A minibinder against an NAD(P)-binding protein from Auriculariales

The binder covered a surface of helices and loops on its target, an NAD(P)-binding protein from Auriculariales, where aromatic and aliphatic side chains lay among charged residues and accessible backbone groups.

Target sequence, possibly a single domain: MSTNFGHSTTGEEVVEAFKAHVQGRVFVVTGPAPNGIGASTALALARGKPAAILLAGRSPTKYAPVADGIRAIDPAIAVKTYAVDLGSITSVRAGAAQLLAENDRIDVLINNAGATSYTLEKSVDGIELNFATNHVGHFLLTKLLLPALRKGDAPRVVNLTSGAHRTAVGDYDDYNFENKPYSWYQSYAESKLANVHFTQYLATHGKGLVSLSVHPGTIWSTNLSRTVDEEEQQRTKAYVESLGVKEKTLEQGASTTLVAALDPAFAEHNGAYMSDCQVAPVGCEAASRADLAEKLWKLSEKLIGEPFE

Starting binder, 63 residues: MEFTEKEIKLILIFLYLEGLSADEVKSLAEKNGKPNEKVIESYKDFLENPEKFDFDDVQVKLF

Backbone model:
């Protein structure tokens, strides 16, 4: 029961508690880079005897170590990789078609992938790159996988967001930063607010689906820039820890996603935001505005050139 | 403890990603006997005036 799970809970603990809800099911995980939260999520799932773990990302060969790790845990799991570049509408359509051609049913879609562009760049579709990759690509992937999700058993969509969404204002009129200075952390925050809004709107418009958004926590070892040396890392980490702020391990970073994916009780919290394995309040006024969630949805349909349903 | 400008930026990003308010950071620093006026003031300024800050030298991976 997830009521005793929290900050220090690992993904493996969640899978053990909900093993009956992993067994025989089909999971899609986007962006499961080695040594990342998505890989930790997929490896934890492997301990629950799922039928399949489907790895979707830009560079399928990059995920071979994760696929090998899943097979090493349980060789009976169908592990497949699919080329899906979330920054490209054409690539998302092609990857979704391959997923559907090979997989009749999907029980859980984990929209885990996240990217950070530090300069103003646009995708091949003319969309600001953080918004394109973190939101529009996942919006389209989710839409295209609806036929398989609707055949799933109690199907769920889990959208990773970030506590950083709290500084977003939901300026979807200028999603491309054409009329304001570019700021990579603000662009990132807006894309993560979009993950929250997409989740909320899908909850009221995704017939038969439960959707939840997840802040996975902060992991310094995976967040370090090559421009920050080891001494700088140690000094700043020590200070933040002295404030009582504790980073998560990769295993702990997977737990909230897996509660959202697996705990049957969270069907009663459709559209909610989660932190530390629990329903949590959203971080800003914009995230509570249903009009902004609707605005994002209509914008997203315009950007992909078709209605979601 | 004194931090370089670069180290202060790294601290600010981490506190920001955790979702802490300026008041929460100040309270934690006082509670744990670790006040750092420059960190506390810079964090408040960052949250109120984020456009004034340039994080190009501390590009952290945000997942």
């Amino acid at each position: 029961m997830s009521t005793n799970f929290g900050h220090s809970t690992t993904g493996e603990e969640v899978v053990e508690a909900f093993k009956a809800h992993v067994q025989g099911r089909v999971f899609v995980v986007t962006g499961p880079a080695p040594n990342g939260i998505g890989a930790s999520t997929a490896l934890a799932l492997a301990r629950g005897k799922p039928a399949a773990i489907l790895l979707a990302g830009r560079s399928p060969t990059k995920y071979a170590p994760v696929a090998d790790g899943i097979r090493a845990i349980d060789p009976a799991i169908a592990v497949k990789t699919y080329a899906v570049d979330l920054g490209s509408i054409t690539s998302v359509r092609a990857g979704a078609a391959q997923l559907l051609a090979e997989n009749d049913r999907i029980d859980v879609l984990i929209n885990n992938a996240g990217a950070t562009s530090y300069t103003l760049e646009k995708s091949v579709d003319g969309i600001e790159l953080n918004f394109a990759t973190n939101h529009v690509g996942h919006f389209l992937l989710t839409k295209l996988l609806l036929p398989a999700l609707r055949k799933g058993d109690a199907p769920r969509v889990v959208n990773l967001t970030s506590g950083a969404h709290r500084t977003a204002v939901g300026d979807y009129d200028d999603y491309n930063f054409e009329n304001k200075p570019y700021s990579w952390y603000q662009s990132y925050a807006e894309s993560k607010l979009a993950n929250v809004h997409f989740t909320q709107y899908l909850a009221t418009h995704g017939k038969g689906l439960v959707s939840l958004s997840v802040h996975p926590g902060t992991i310094w070892s995976t967040n370090l820039s090559r421009t920050v040396d080891e001494e700088e890392q140690q000094r700043t980490k020590a200070y933040v820890e002295s404030l009582g702020v504790k980073e998560k391990t990769l295993e702990q970073g997977a737990s909230t996603t897996l509660v959202a994916a697996l705990d049957p009780a969270f069907a009663e919290h459709n559209g909610a935001y989660m932190s530390d394995c629990q329903v949590a309040p959203v971080g800003c006024e914009a995230a509570s505005r249903a009009d902004l969630a609707e605005k994002l949805w209509k914008l997203s349909e315009k950007l992909i050139g078709e209605p979601f349903e | 403890m004194e931090f370089t400008e670069k180290e202060i930026k790294l601290i600010l990003i981490f506190l920001y990603l955790e979702g802490l308010s300026a008041d929460e950071v100040k309270s934690l620093a006082e509670k744990n006997g670790k006040p750092n006026e420059k960190v506390i003031e810079s964090y408040k300024d960052f949250l109120e005036n984020p456009e004034k800050f340039d994080f190009d030298d501390v590009q952290v991976k945000l997942f």

The binder's first helix ran past target E232, T236, Y239, V240 and W220 toward A164 and T167. Its second helix met target L243, while its long C-terminal loop lay across target W184, Y185, Y118 and N223. All structures and binding outcomes here were computational estimates, and none was measured. Each variant was compared with the working design, the best obtained up to that point. Replacements always refer to the binder.

1. K34V with Q59E was predicted to leave binding about the same, and neither was kept. Valine preserved its loop's backbone hydrogen bond to target Y239 and reached L243. Glutamate, in the C-terminal loop, added a backbone hydrogen bond to target T227. The extra contacts brought no evident benefit.

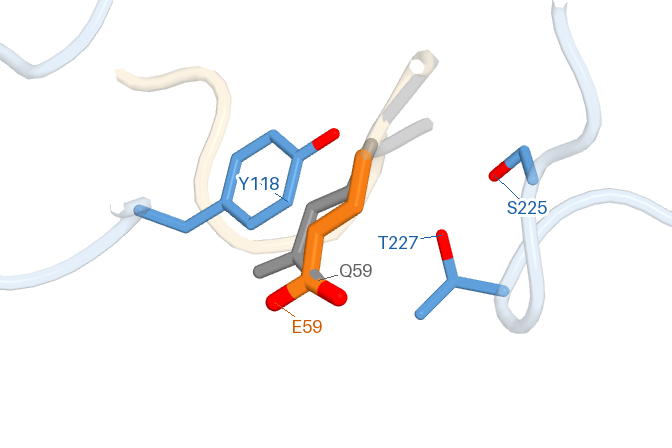
Q59E beside target Y118, S225 and T227, with the old side chain gray, the new one orange and target residues blue. Each close-up shows one of several predicted models, with close polar atoms joined by dashes; the discussion ignores those that don't recur across predictions.

2. K6L and Y16L together had a neutral predicted effect, so the starting sequence stayed. In the first helix, position 6 gave up its salt bridge with target E232, and position 16 lost hydrogen bonds to target A164 and T167 while still touching both. These polar interactions appeared dispensable in this setting.

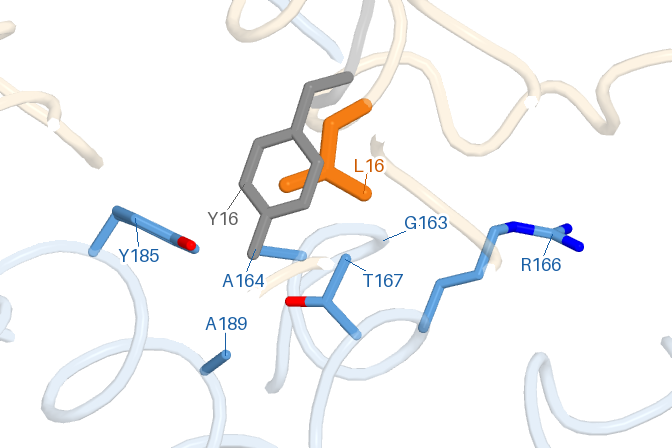
Y16L with target A164, R166, T167 and Y185.

3. E51D with D57N made little difference to the modelled interaction and was set aside. Either acid at loop position 51 only grazed target Y185. Position 57 bonded to target T227 through its backbone, which asparagine could do as readily as aspartate.

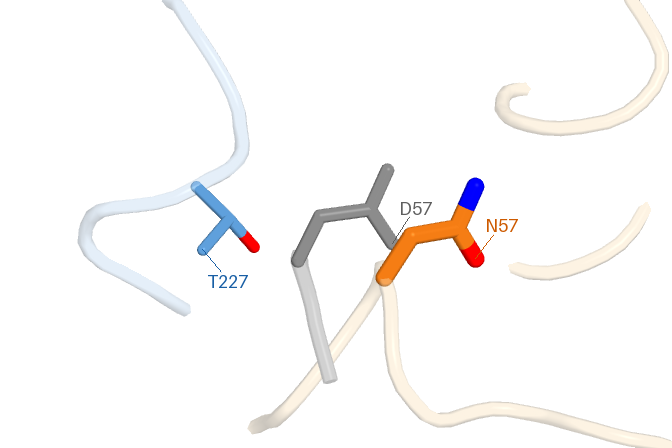
D57N next to target T227.

4. E18Q and L62I were predicted to be harmless, but were not adopted. Glutamine in the first helix retained the hydrogen bond to target T218, suggesting that no charge was needed there. Isoleucine near the C-terminus kept leucine's nonpolar contacts with target W184 and Y188 and also touched T116.

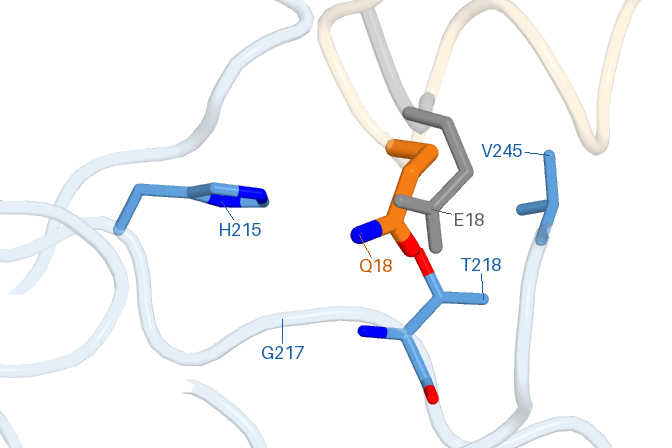
E18Q among target H215, T218 and V245.

5. F14W with K34Q was predicted to improve binding, and this variant became the working design. Phenylalanine in the first helix had rested against target W220 and V240; the larger indole kept those partners and extended to K237 and E247. Glutamine at position 34 reproduced lysine's contacts. The broader ring was thus a plausible source of the gain, although neither replacement was tested alone.

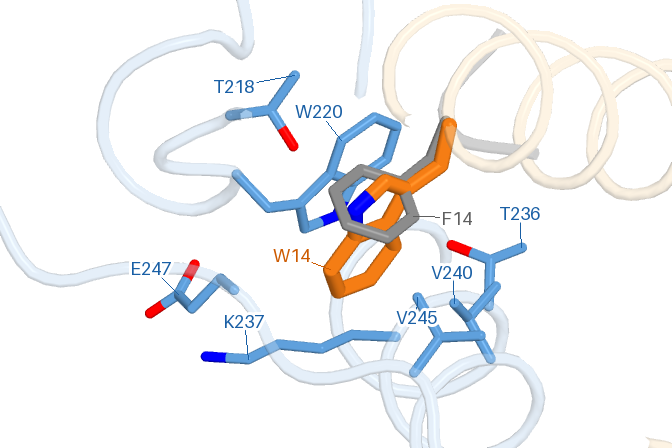
F14W with target W220, K237, V240 and E247.

6. With S21W and L62T, the modelled interaction held steady, and the working design stood. Loop residue 21 went from brushing target R166 to lying against it and G283. Threonine at position 62 stayed against target W184 and Y188 and hydrogen-bonded to T116, perhaps compensating for its smaller nonpolar surface.

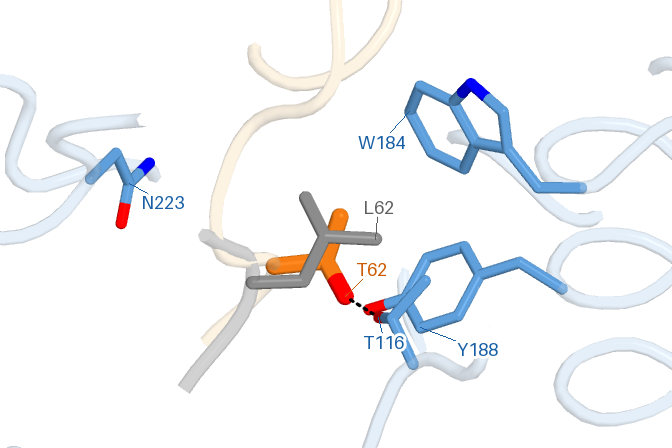
L62T with target T116, W184, Y188 and N223.

7. L10F with I11V was predicted to impair binding and was discarded. In the first helix, phenylalanine lost leucine's contacts with target W220 and E232 and met Q233, while the shorter valine no longer reached target V240. Binder W14 also lost touch with target K237. The helix probably fitted less closely, though either replacement could have been responsible.

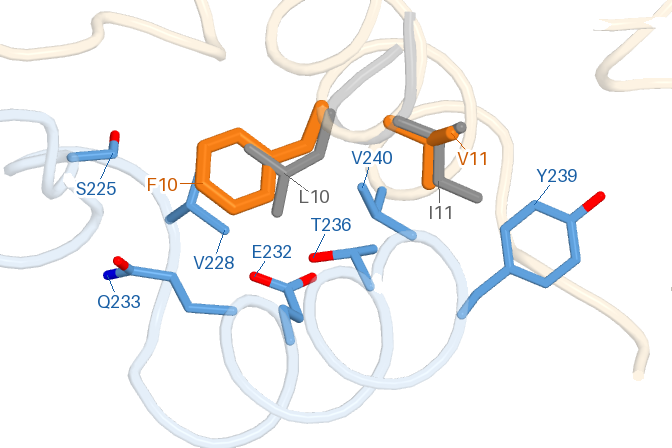
L10F and I11V with target V228, Q233, T236, Y239 and V240.

8. Y16W and Q59K made the modelled interaction stronger, and both were carried forward. Tryptophan preserved tyrosine's hydrogen bonds to target T167 and the A164 backbone, but its ring lay against target Y185 instead of R166 and T167. Binder L17 also gained contact with target W220. Lysine at position 59 kept glutamine's partners. Aromatic pairing may have helped, but a contribution from the added charge could not be excluded.

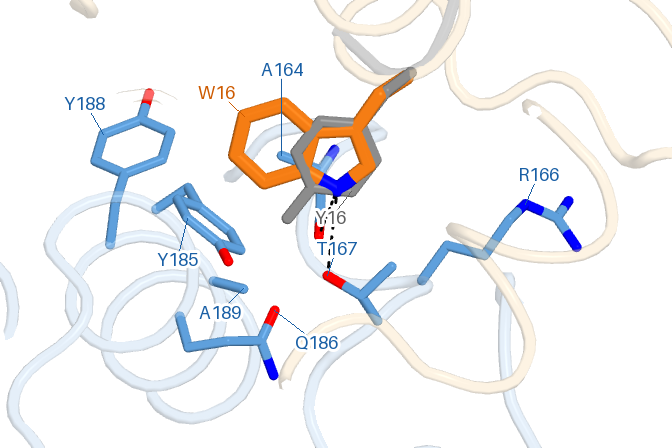
Y16W among target A164, R166, T167 and Y185.

9. For K6P with D56S the predicted effect was negative, and the pair was dropped. Proline removed the salt bridge to target E232, while loop position 56 remained at the fringe of target W184. Because leucine had removed that bridge without penalty, distortion of the first helix by proline seemed likelier. Consistent with this, binder I13 and L17 lost contact with target W220.

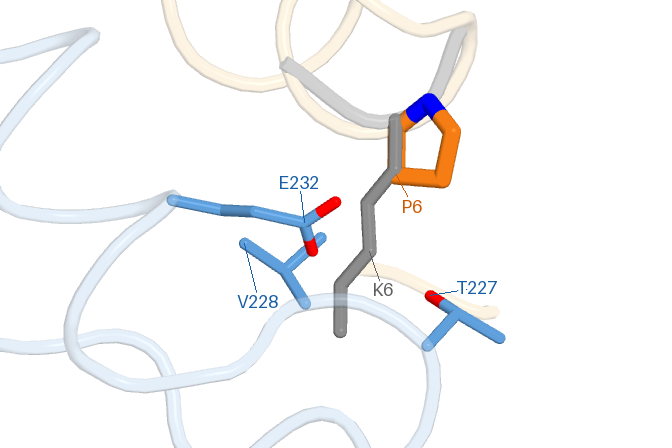
K6P near target T227, V228 and E232.

10. W14R with L15F left predicted binding essentially unchanged and was not retained. Arginine still touched target W220, K237 and V240, though no longer T218 or E247. Next to it, phenylalanine made fuller contact with target V240 and L243. Arginine's long side chain may have partly substituted for the indole, with the new ring making up the difference.

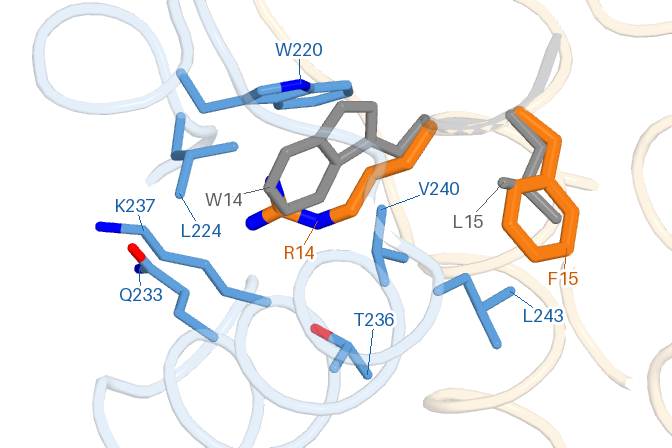
W14R and L15F with target W220, K237, V240 and L243.

11. E18Q with A29G was predicted to be harmful, so the working design remained. Glutamine kept glutamate's contacts, and position 29 still only skirted target L243, so the local contacts explained little. Since E18Q had been tolerated earlier, glycine may have loosened the second helix. Elsewhere, binder I11, I13 and W14 lost contact with target V240, W220 and K237, respectively.

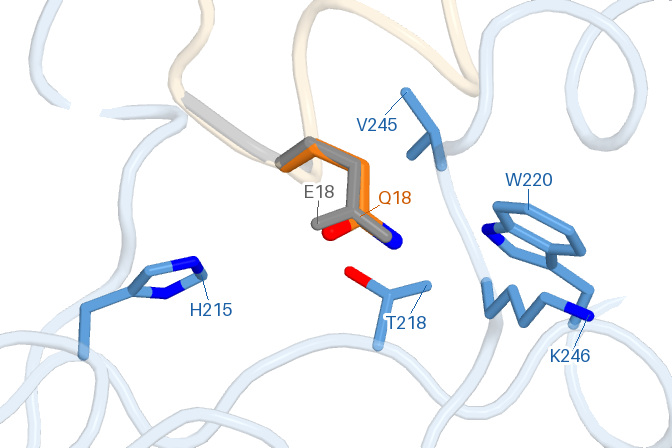
E18Q with target H215, T218, W220 and V245.

12. With F3L and L15K the modelled interaction got weaker, and neither was kept. Leucine in the N-terminal loop still met target Y239 but lost the ring's contact with R235. Lysine in the first helix brought a charge beside nonpolar target V240. Reduced coverage, the cost of stripping water from that charge, or both could have accounted for the decline.

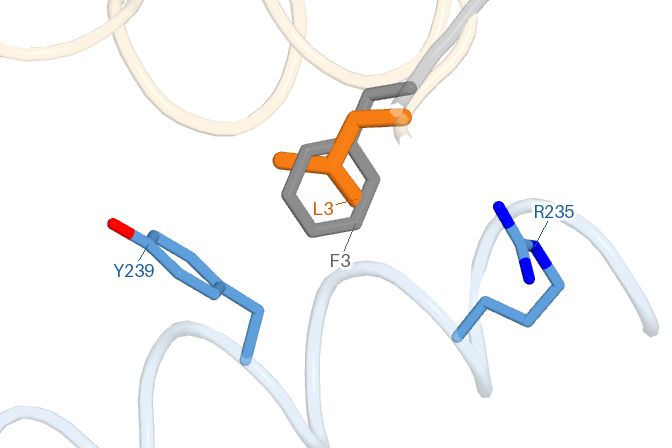
F3L beside target R235 and Y239.

13. I13M and K61R had no appreciable predicted effect and were left out. Methionine in the first helix touched target W220 as isoleucine had. Loop position 61 held target N223 through backbone hydrogen bonds, which survived the exchange of one basic side chain for another.

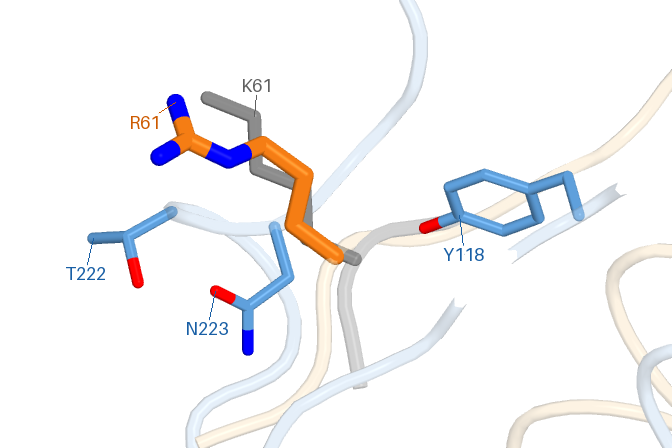
K61R with target Y118, T222 and N223.

14. W14R with K59E was predicted to be harmless, without displacing the working design. Here arginine left target W220, kept K237 and V240, and hydrogen-bonded to T236 and the T222 backbone. Position 59 exchanged target Y118 and S225 for R226 and T227. The new polar contacts may have offset the lost aromatic packing.

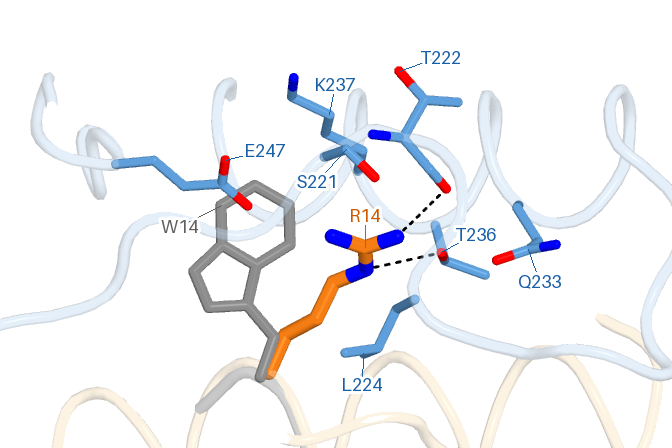
W14R among target T222, L224, T236 and K237.

15. L28M with A29L weakened the modelled interaction and was rejected. Both second-helix positions had been peripheral; now both pressed against target L243, with methionine also meeting V245 and leucine Y239. Meanwhile binder N36 lost target Y239, and binder E18 lost its backbone bond to target H215. The added bulk may have shifted neighboring parts of the interface.

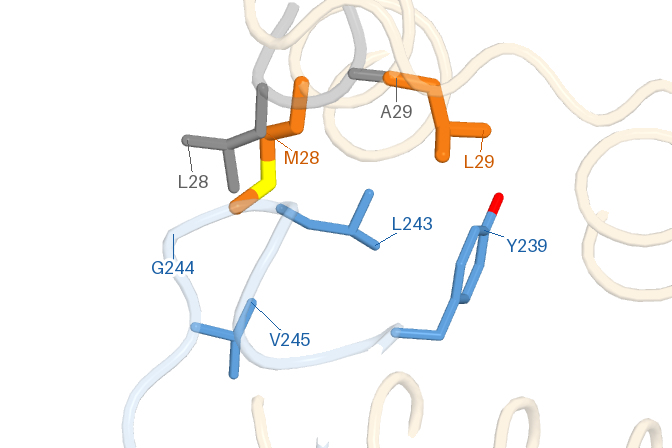
L28M and A29L with target Y239, L243 and V245.

16. For E2K with L62F, the predicted effect was neutral, and neither was adopted. The backbone bond from loop position 2 to target R235 survived the charge reversal. Phenylalanine touched target T116, W184 and Y188 as leucine had, though without the backbone bond to T116, suggesting a site tolerant of different shapes.

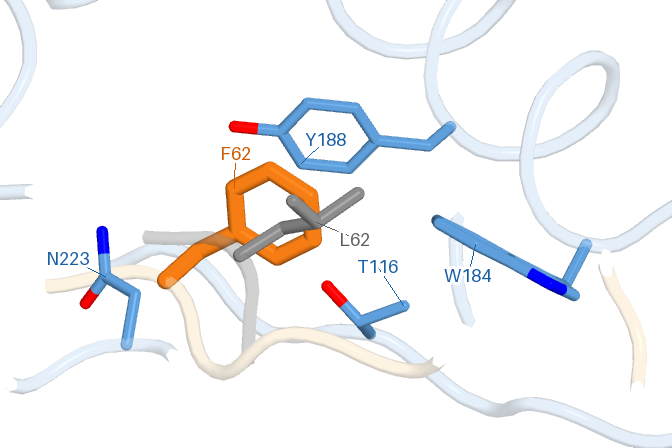
L62F beside target T116, W184, Y188 and N223.

The best design overall was variant 8, carrying F14W, Y16W, K34Q and Q59K. Its predicted binding was far better than that of the starting sequence, and its interface was modelled with confidence.

Final binder: MEFTEKEIKLILIWLWLEGLSADEVKSLAEKNGQPNEKVIESYKDFLENPEKFDFDDVKVKLF

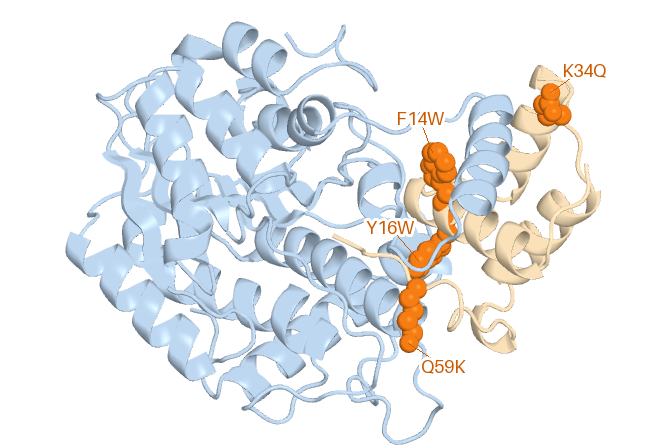
The whole final complex, with the target pale blue, the binder pale orange and side chains differing from the start as orange spheres.

The predictions favored a closely fitted first helix. Binder L10 and I11 supplied aliphatic packing across target W220, T236 and V240. Position 14 suited a side chain long enough to reach target K237, with tryptophan retained and arginine comparable in both pairings tried. Position 16 suited tryptophan, which combined hydrogen bonding with aromatic contact to target Y185. Binder positions 2, 34 and 59 to 62 made backbone hydrogen bonds, and those that were varied tolerated different side chains.

The predictions disfavored variants with proline at binder position 6, phenylalanine at 10 alongside valine at 11, leucine at 3 alongside lysine at 15, or either glycine or leucine in place of A29. Because replacements came in pairs, these individual preferences remained inferences. Overall, the models favored broad side chains at positions 14 and 16 on undisturbed helices, while extra contacts at the margins offered little.